The target was a DUF2442 domain-containing protein: MDRLISCEFNMDNACVELKFANGSMIAIDTIAVENEVADNIYQRSELDYLIYNDPIGYADLILNGNPEIYLKTVTECKPLD

The starting binder was this nanobody, numbered sequentially: QWQLVESGGGLVQAGGSLRLSCTASGFNVSNADNGWYRQTAGNEREWVAFIYRGGPIEYADSVKGRFTISRDNAKNTVYLQMNSLKPEDTAVYYCAAIFRDGYISITYWGQGTPVTVSS

In silico complex, binder last:
Amino acid sequence: MDRLISCEFNMDNACVELKFANGSMIAIDTIAVENEVADNIYQRSELDYLIYNDPIGYADLILNGNPEIYLKTVTECKPLD
Amino acid sequence: QWQLVESGGGLVQAGGSLRLSCTASGFNVSNADNGWYRQTAGNEREWVAFIYRGGPIEYADSVKGRFTISRDNAKNTVYLQMNSLKPEDTAVYYCAAIFRDGYISITYWGQGTPVTVSS
């Protein structure tokens, strides 16, 4: 891919949009992602946090990472300590 | 390197014809939905014609009967034949290739080719 110009959440279509210098765009359908990979409200909240606060990190997770493993890892907190 | 390059734009008198070409490199047009869009200053990009991966074709009402989209997979090129041109067709014309894979879509745009239709 060419150089990244922007990575922003588009509230109108609920997509994280990556725009590149060559004019190309990747759109990630955040609703479809949540329906596919999130198992509970805590996992959905983690994805929402990334979408609004770190859309670049969200996009990297979805495009290059394993979102199911990530979500399981970060939401396996055991509060009985 | 994935690219789309448009060509064939220019100045033409009303009633004339132009053929736009959009040649892809780095990917096959047969694996994408392909479209032509146009844009005038101060307006959003407007869909014009579309040829879906499986072959169905759709046109905007404003161009039906005058414009024809086609795809030549051997040349990796999408065409827009524009006949009976009107001054209202004046715009920068962009081709697009859209790939869909689950919850991700990837859109590649050309840089645009300007078309001016004079009266």

All structures and outcomes below were computed, not measured in an experiment.

## Variant 1: p.Tyr103Val

Binding was modelled for p.Tyr103Val, in the binder's CDR3 loop, and the mutation hurt it. Tyr103 had formed a backbone hydrogen bond with target Asp29 and rested against the target's helical residues Ala32, Val33, Glu36 and Ile62. Valine, perhaps too short to cover that surface, gave no reliable binding geometry.

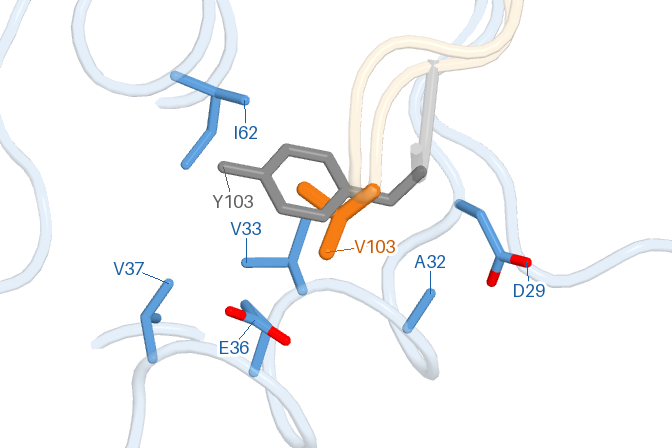
Close-up of p.Tyr103Val, with the old side chain gray, the new one orange, and target residues including Asp29, Val33 and Ile62 blue. In every panel, a dashed line is a polar contact in that particular model; a bond that most other predictions lack is treated as absent in the text.

## Variant 2: p.Tyr103Asn

Our calculations indicated that p.Tyr103Asn was roughly neutral toward complex formation. The binder docked differently, with Asn103 touching target Glu36 and hydrogen-bonding to it through its own backbone, so asparagine had not simply taken over tyrosine's job. The starting design remained the template.

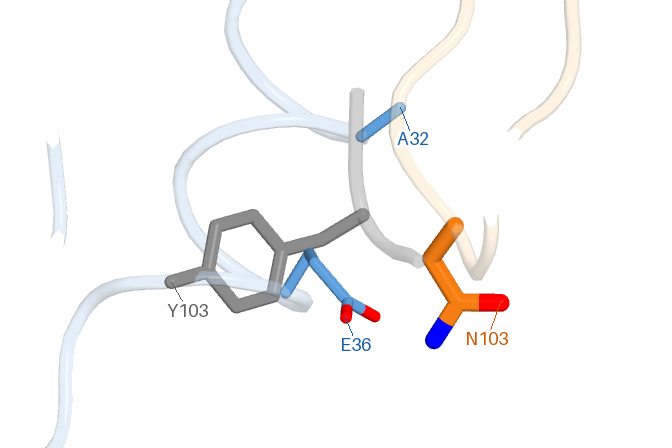
Mutation p.Tyr103Asn beside target Ala32 and Glu36, with the old binder overlaid on the new pose.

## Variant 3: p.Tyr103His + p.Ile104Glu

Given p.Tyr103His + p.Ile104Glu, the model expected greatly diminished binding. No dependable complex emerged. Binder Ile104 had leaned on target Leu63, a poor partner for a carboxylate, although losing the tyrosine may also have mattered.

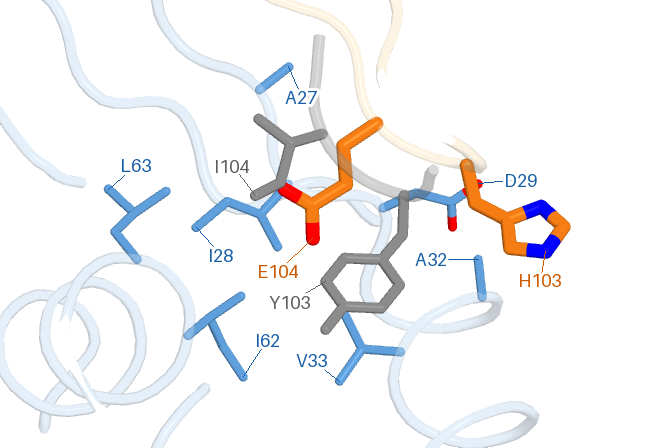
Mutations p.Tyr103His + p.Ile104Glu overlaid on the earlier pose, near target Val33, Ile62 and Leu63.

## Variant 4: p.Tyr108Pro

Swapping in p.Tyr108Pro, at the end of CDR3, left a stronger predicted binder, which became the template. Proline only grazed target Ser24, where tyrosine had rested. However, binder framework residue Trp2 now met target Met1 and Ile26, and the backbone of binder Trp109 hydrogen-bonded to target Asn22. The benefit may therefore have been indirect, with the compact, rigid proline letting the framework settle closer.

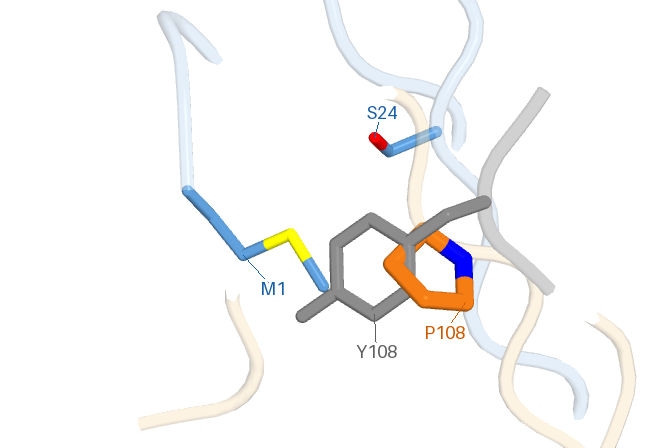
Mutation p.Tyr108Pro with target Met1 and Ser24.

## Variant 5: p.Ile106Val + p.Thr107Phe

Predicted binding by the p.Ile106Val + p.Thr107Phe variant surpassed that of the template, and both CDR3 mutations were kept. Phe107 preserved the backbone hydrogen bond to target strand residue Met25 and added packing against it, while Val106 loosened contact with target Ile26. Aromatic rings pair well with methionine, making Phe107 a plausible contributor, but neither mutation was tested alone.

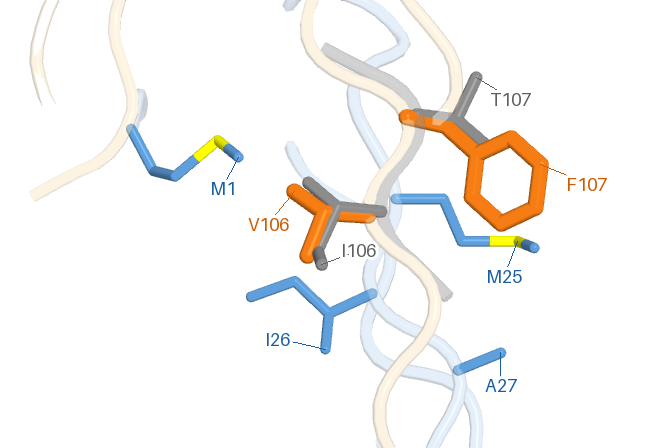
Mutations p.Ile106Val + p.Thr107Phe with target Met1, Met25, Ile26 and Ala27.

## Variant 6: p.Tyr103Asn + p.Phe107Met

Binding was computed for p.Tyr103Asn + p.Phe107Met, which hurt it badly. The model could not place the binder with confidence once the rings facing the target's helices and Met25 were both gone. Asn103 had been tolerated earlier, but in a different pose that may not have suited this template.

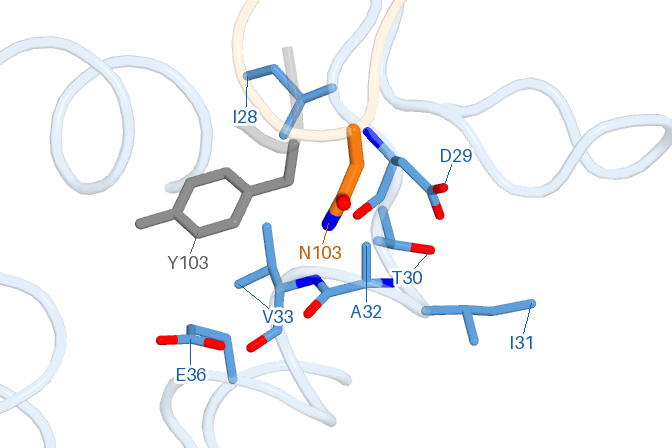
Mutation p.Tyr103Asn overlaid on the earlier pose, near target Asp29, Ala32, Val33 and Glu36.

## Variant 7: p.Arg53Lys + p.Gly102Arg

Our calculations indicated that p.Arg53Lys + p.Gly102Arg favored complex formation, and both were carried forward. Position 53 in CDR2 made no lasting target contact with either residue. In CDR3, where glycine had also made none, Arg102 lay against target Glu36 and formed salt bridges with it and target Glu68. Charge complementarity with these helical residues was the likelier explanation.

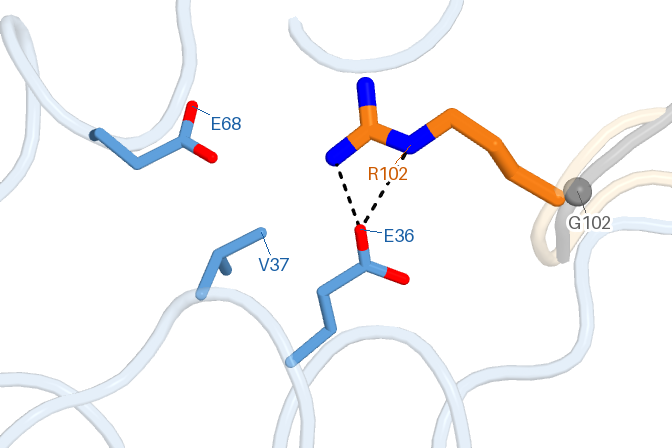
Mutation p.Gly102Arg with target Glu36, Val37 and Glu68.

## Variant 8: p.Tyr103Ile + p.Ser105Asn

Given p.Tyr103Ile + p.Ser105Asn, the model expected much poorer binding. The two positions kept their backbone hydrogen bonds to target Asp29 and Ala27, respectively. Ile103 still reached target Ala32 and Val33 but missed Glu36 and Ile62, and binder Arg102 lost its bridge to target Glu68. Backbone pairing apparently could not make up for those losses.

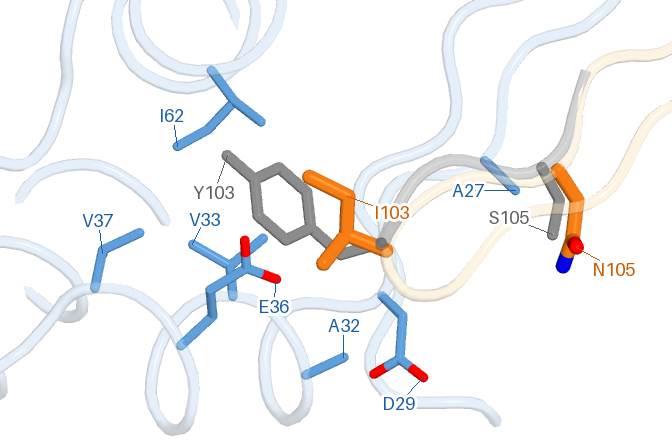
Mutations p.Tyr103Ile + p.Ser105Asn with target Ala27, Asp29, Glu36 and Ile62.

## Variant 9: p.Ile104Arg + p.Pro108Leu

Swapping in p.Ile104Arg + p.Pro108Leu left a far weaker predicted binder. Ile104 had contacted target Ile62 and Leu63, whereas arginine retained only Leu63. Binder Leu108 and Gln1 both gained contact with target Met1, but the cost of a charge beside a hydrophobic patch probably outweighed this.

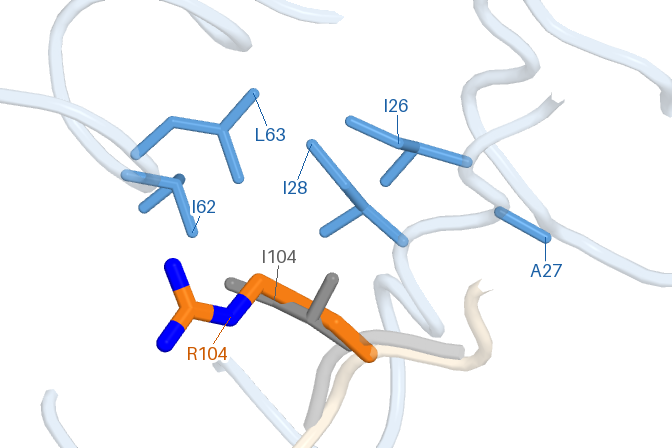
Mutation p.Ile104Arg with target Ile28, Ile62 and Leu63.

## Variant 10: p.Tyr103Phe + p.Val106Met

Predicted binding by the p.Tyr103Phe + p.Val106Met variant trailed that of the template. Phe103 kept tyrosine's contacts and added target Val37, while Met106, like valine, only brushed target Met25 and Ile26. The contacts did not explain the decline.

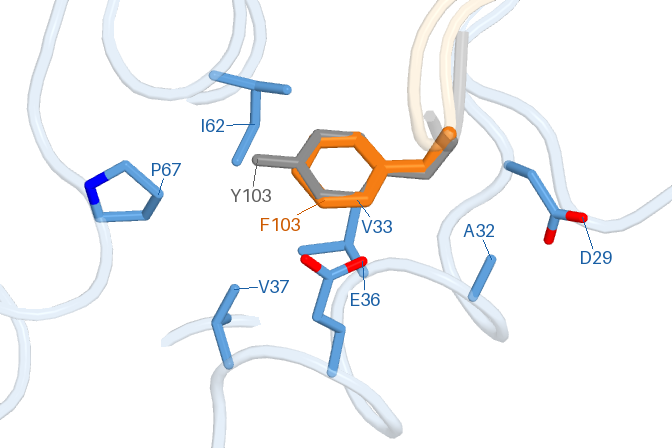
Mutation p.Tyr103Phe with target Val33, Glu36, Val37 and Ile62.

## Variant 11: p.Arg102Glu + p.Val106Leu

Binding was modelled for p.Arg102Glu + p.Val106Leu, which weakened it. Glu102 gave up the bridges to target Glu36 and Glu68 and put a negative charge next to Glu36. Binder Arg100 also lost its bridge to target Asp29. Leu106 packed more closely against target Ile26, so the charge reversal was the more likely cause.

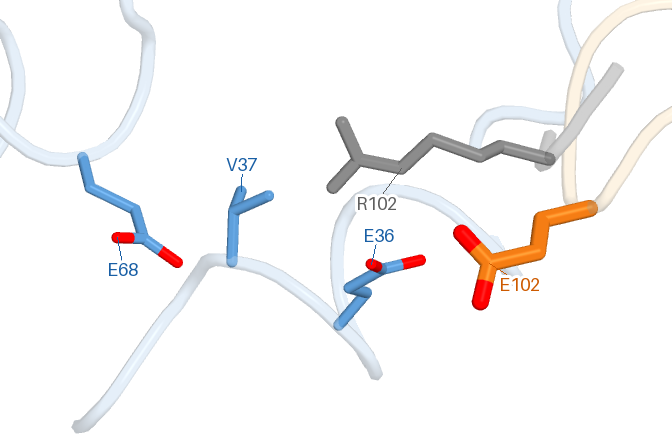
Mutation p.Arg102Glu with target Glu36, Val37 and Glu68.

## Variant 12: p.Arg100Asp + p.Tyr103Phe

Our calculations indicated that p.Arg100Asp + p.Tyr103Phe was about neutral toward complex formation, so the template stayed. In CDR3, Asp100 lost the bridge to target Asp29, Phe103 reproduced tyrosine's contacts, and Ile104 picked up target Ile28. Unless opposing effects cancelled, neither that bridge nor the tyrosine hydroxyl seemed essential.

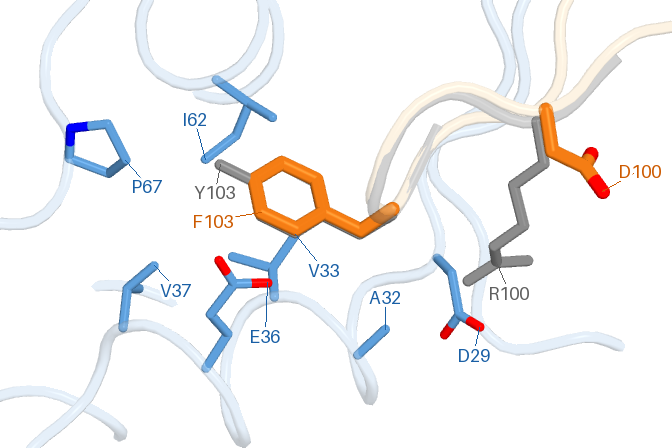
Mutations p.Arg100Asp + p.Tyr103Phe with target Asp29, Val33, Glu36 and Ile62.

## Variant 13: p.Ile104Leu + p.Ser105Trp

Given p.Ile104Leu + p.Ser105Trp, the model expected improved binding, and this variant became the template. Leu104 held on to target Leu63 and exchanged Ile62 for Ile28, while Trp105 showed only the backbone bond to target Ala27 that serine had made. Binder Arg100 gained packing against target Asp29, and binder Trp109 hydrogen-bonded to the backbone of target Gly23. The loop may have seated better overall, though neither mutation could be credited separately.

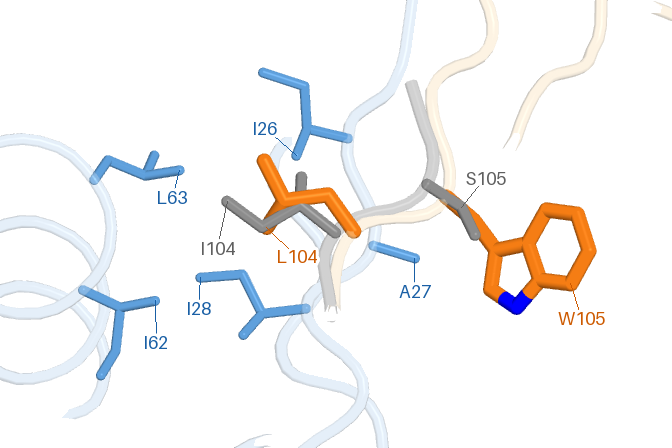
Mutations p.Ile104Leu + p.Ser105Trp with target Ala27, Ile28, Ile62 and Leu63.

## Variant 14: p.Val106Leu + p.Pro108Leu

Swapping in p.Val106Leu + p.Pro108Leu left a binder predicted to be about equally good, and neither was kept. Glancing contacts became firmer, with Leu106 against target Ile26 and Leu108 against target Met1, but binder Trp109 lost its bond to target Gly23. These changes may have offset each other.

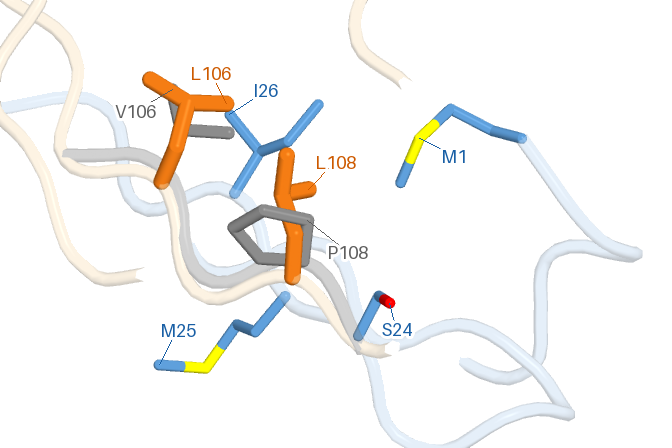
Mutations p.Val106Leu + p.Pro108Leu with target Met1, Ser24, Met25 and Ile26.

## Variant 15: p.Tyr103His + p.Phe107Met

Computed binding by the p.Tyr103His + p.Phe107Met variant fell behind that of the template. Both backbone bonds survived, and Met107 still lay against target Met25. His103 covered target Ala32 and Val33 but no longer Glu36 or Ile62, suggesting that a smaller, more polar ring filled this site less well.

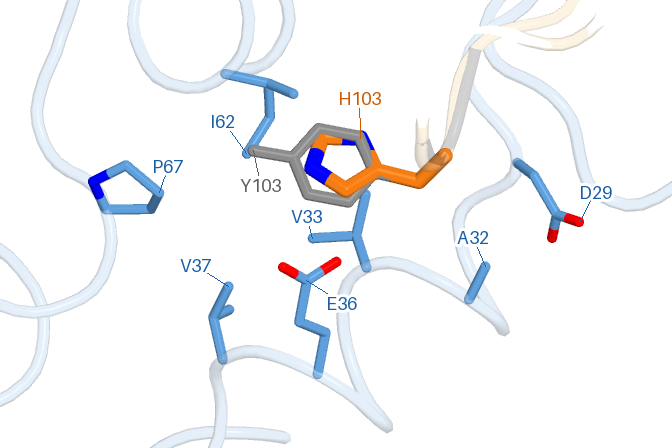
Mutation p.Tyr103His with target Ala32, Val33, Glu36 and Ile62.

## Variant 16: p.Trp105Arg + p.Phe107Thr

Binding was predicted for p.Trp105Arg + p.Phe107Thr, which hurt it severely. The old residues had paired with the backbone of target Ala27 and Met25, but the variant yielded no trustworthy arrangement. Earlier templates had accommodated Thr107, so the arginine, or the loss of both rings together, may have been responsible.

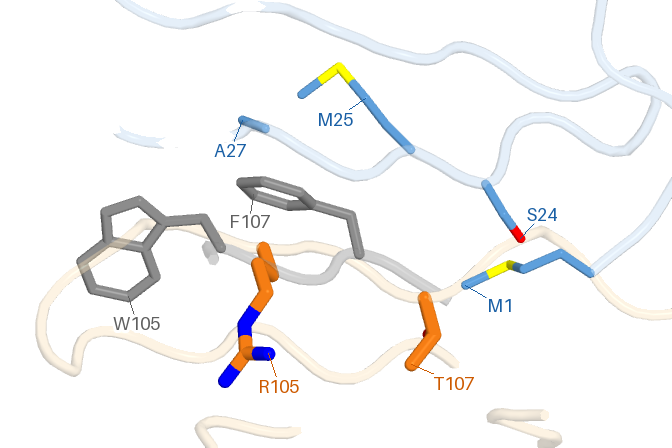
Mutations p.Trp105Arg + p.Phe107Thr overlaid on the earlier pose, near target Ser24, Met25 and Ala27.

## The final design and the target's preferences

Variant 13 was the best overall: QWQLVESGGGLVQAGGSLRLSCTASGFNVSNADNGWYRQTAGNEREWVAFIYKGGPIEYADSVKGRFTISRDNAKNTVYLQMNSLKPEDTAVYYCAAIFRDRYLWVFPWGQGTPVTVSS

It carried p.Arg53Lys + p.Gly102Arg + p.Ile104Leu + p.Ser105Trp + p.Ile106Val + p.Thr107Phe + p.Tyr108Pro. Its predicted binding was far better than that of the starting design, and its interface was modelled with confidence.

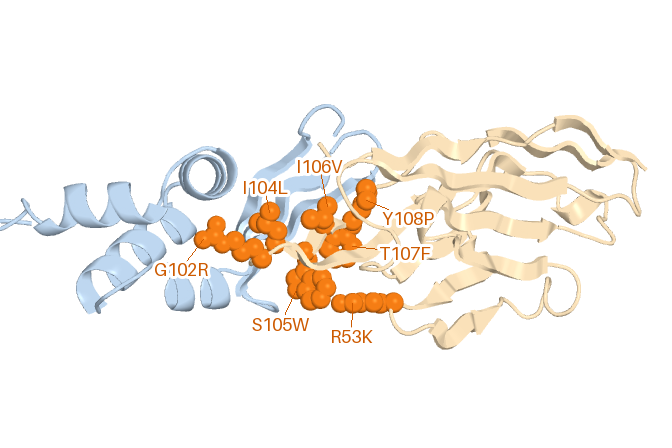
The whole final complex, with the target pale blue, the binder pale orange, and side chains that differ from the start as orange spheres.

The predictions favored a CDR3 whose backbone at 103, 105 and 107 paired with the target strand at Asp29, Ala27 and Met25. Along that loop, they preferred a positive side chain at 102 facing target Glu36, a tyrosine-sized aromatic at 103 against the helices, and an aliphatic residue at 104 beside target Ile28 and Leu63. Binder Trp105 and Phe107 belonged to the preferred combination, although each arrived with a second mutation. Proline at 108 appeared to help binder Trp2 and Trp109 join the interface.

Enlarging binder Val106 and Pro108 brought no predicted benefit. The substitutions to avoid, mostly inferred from paired mutations, were a negative charge at 102, either charge at 104, replacement of both rings at 105 and 107, and smaller residues at 103, where asparagine was tolerated only once, in a different pose.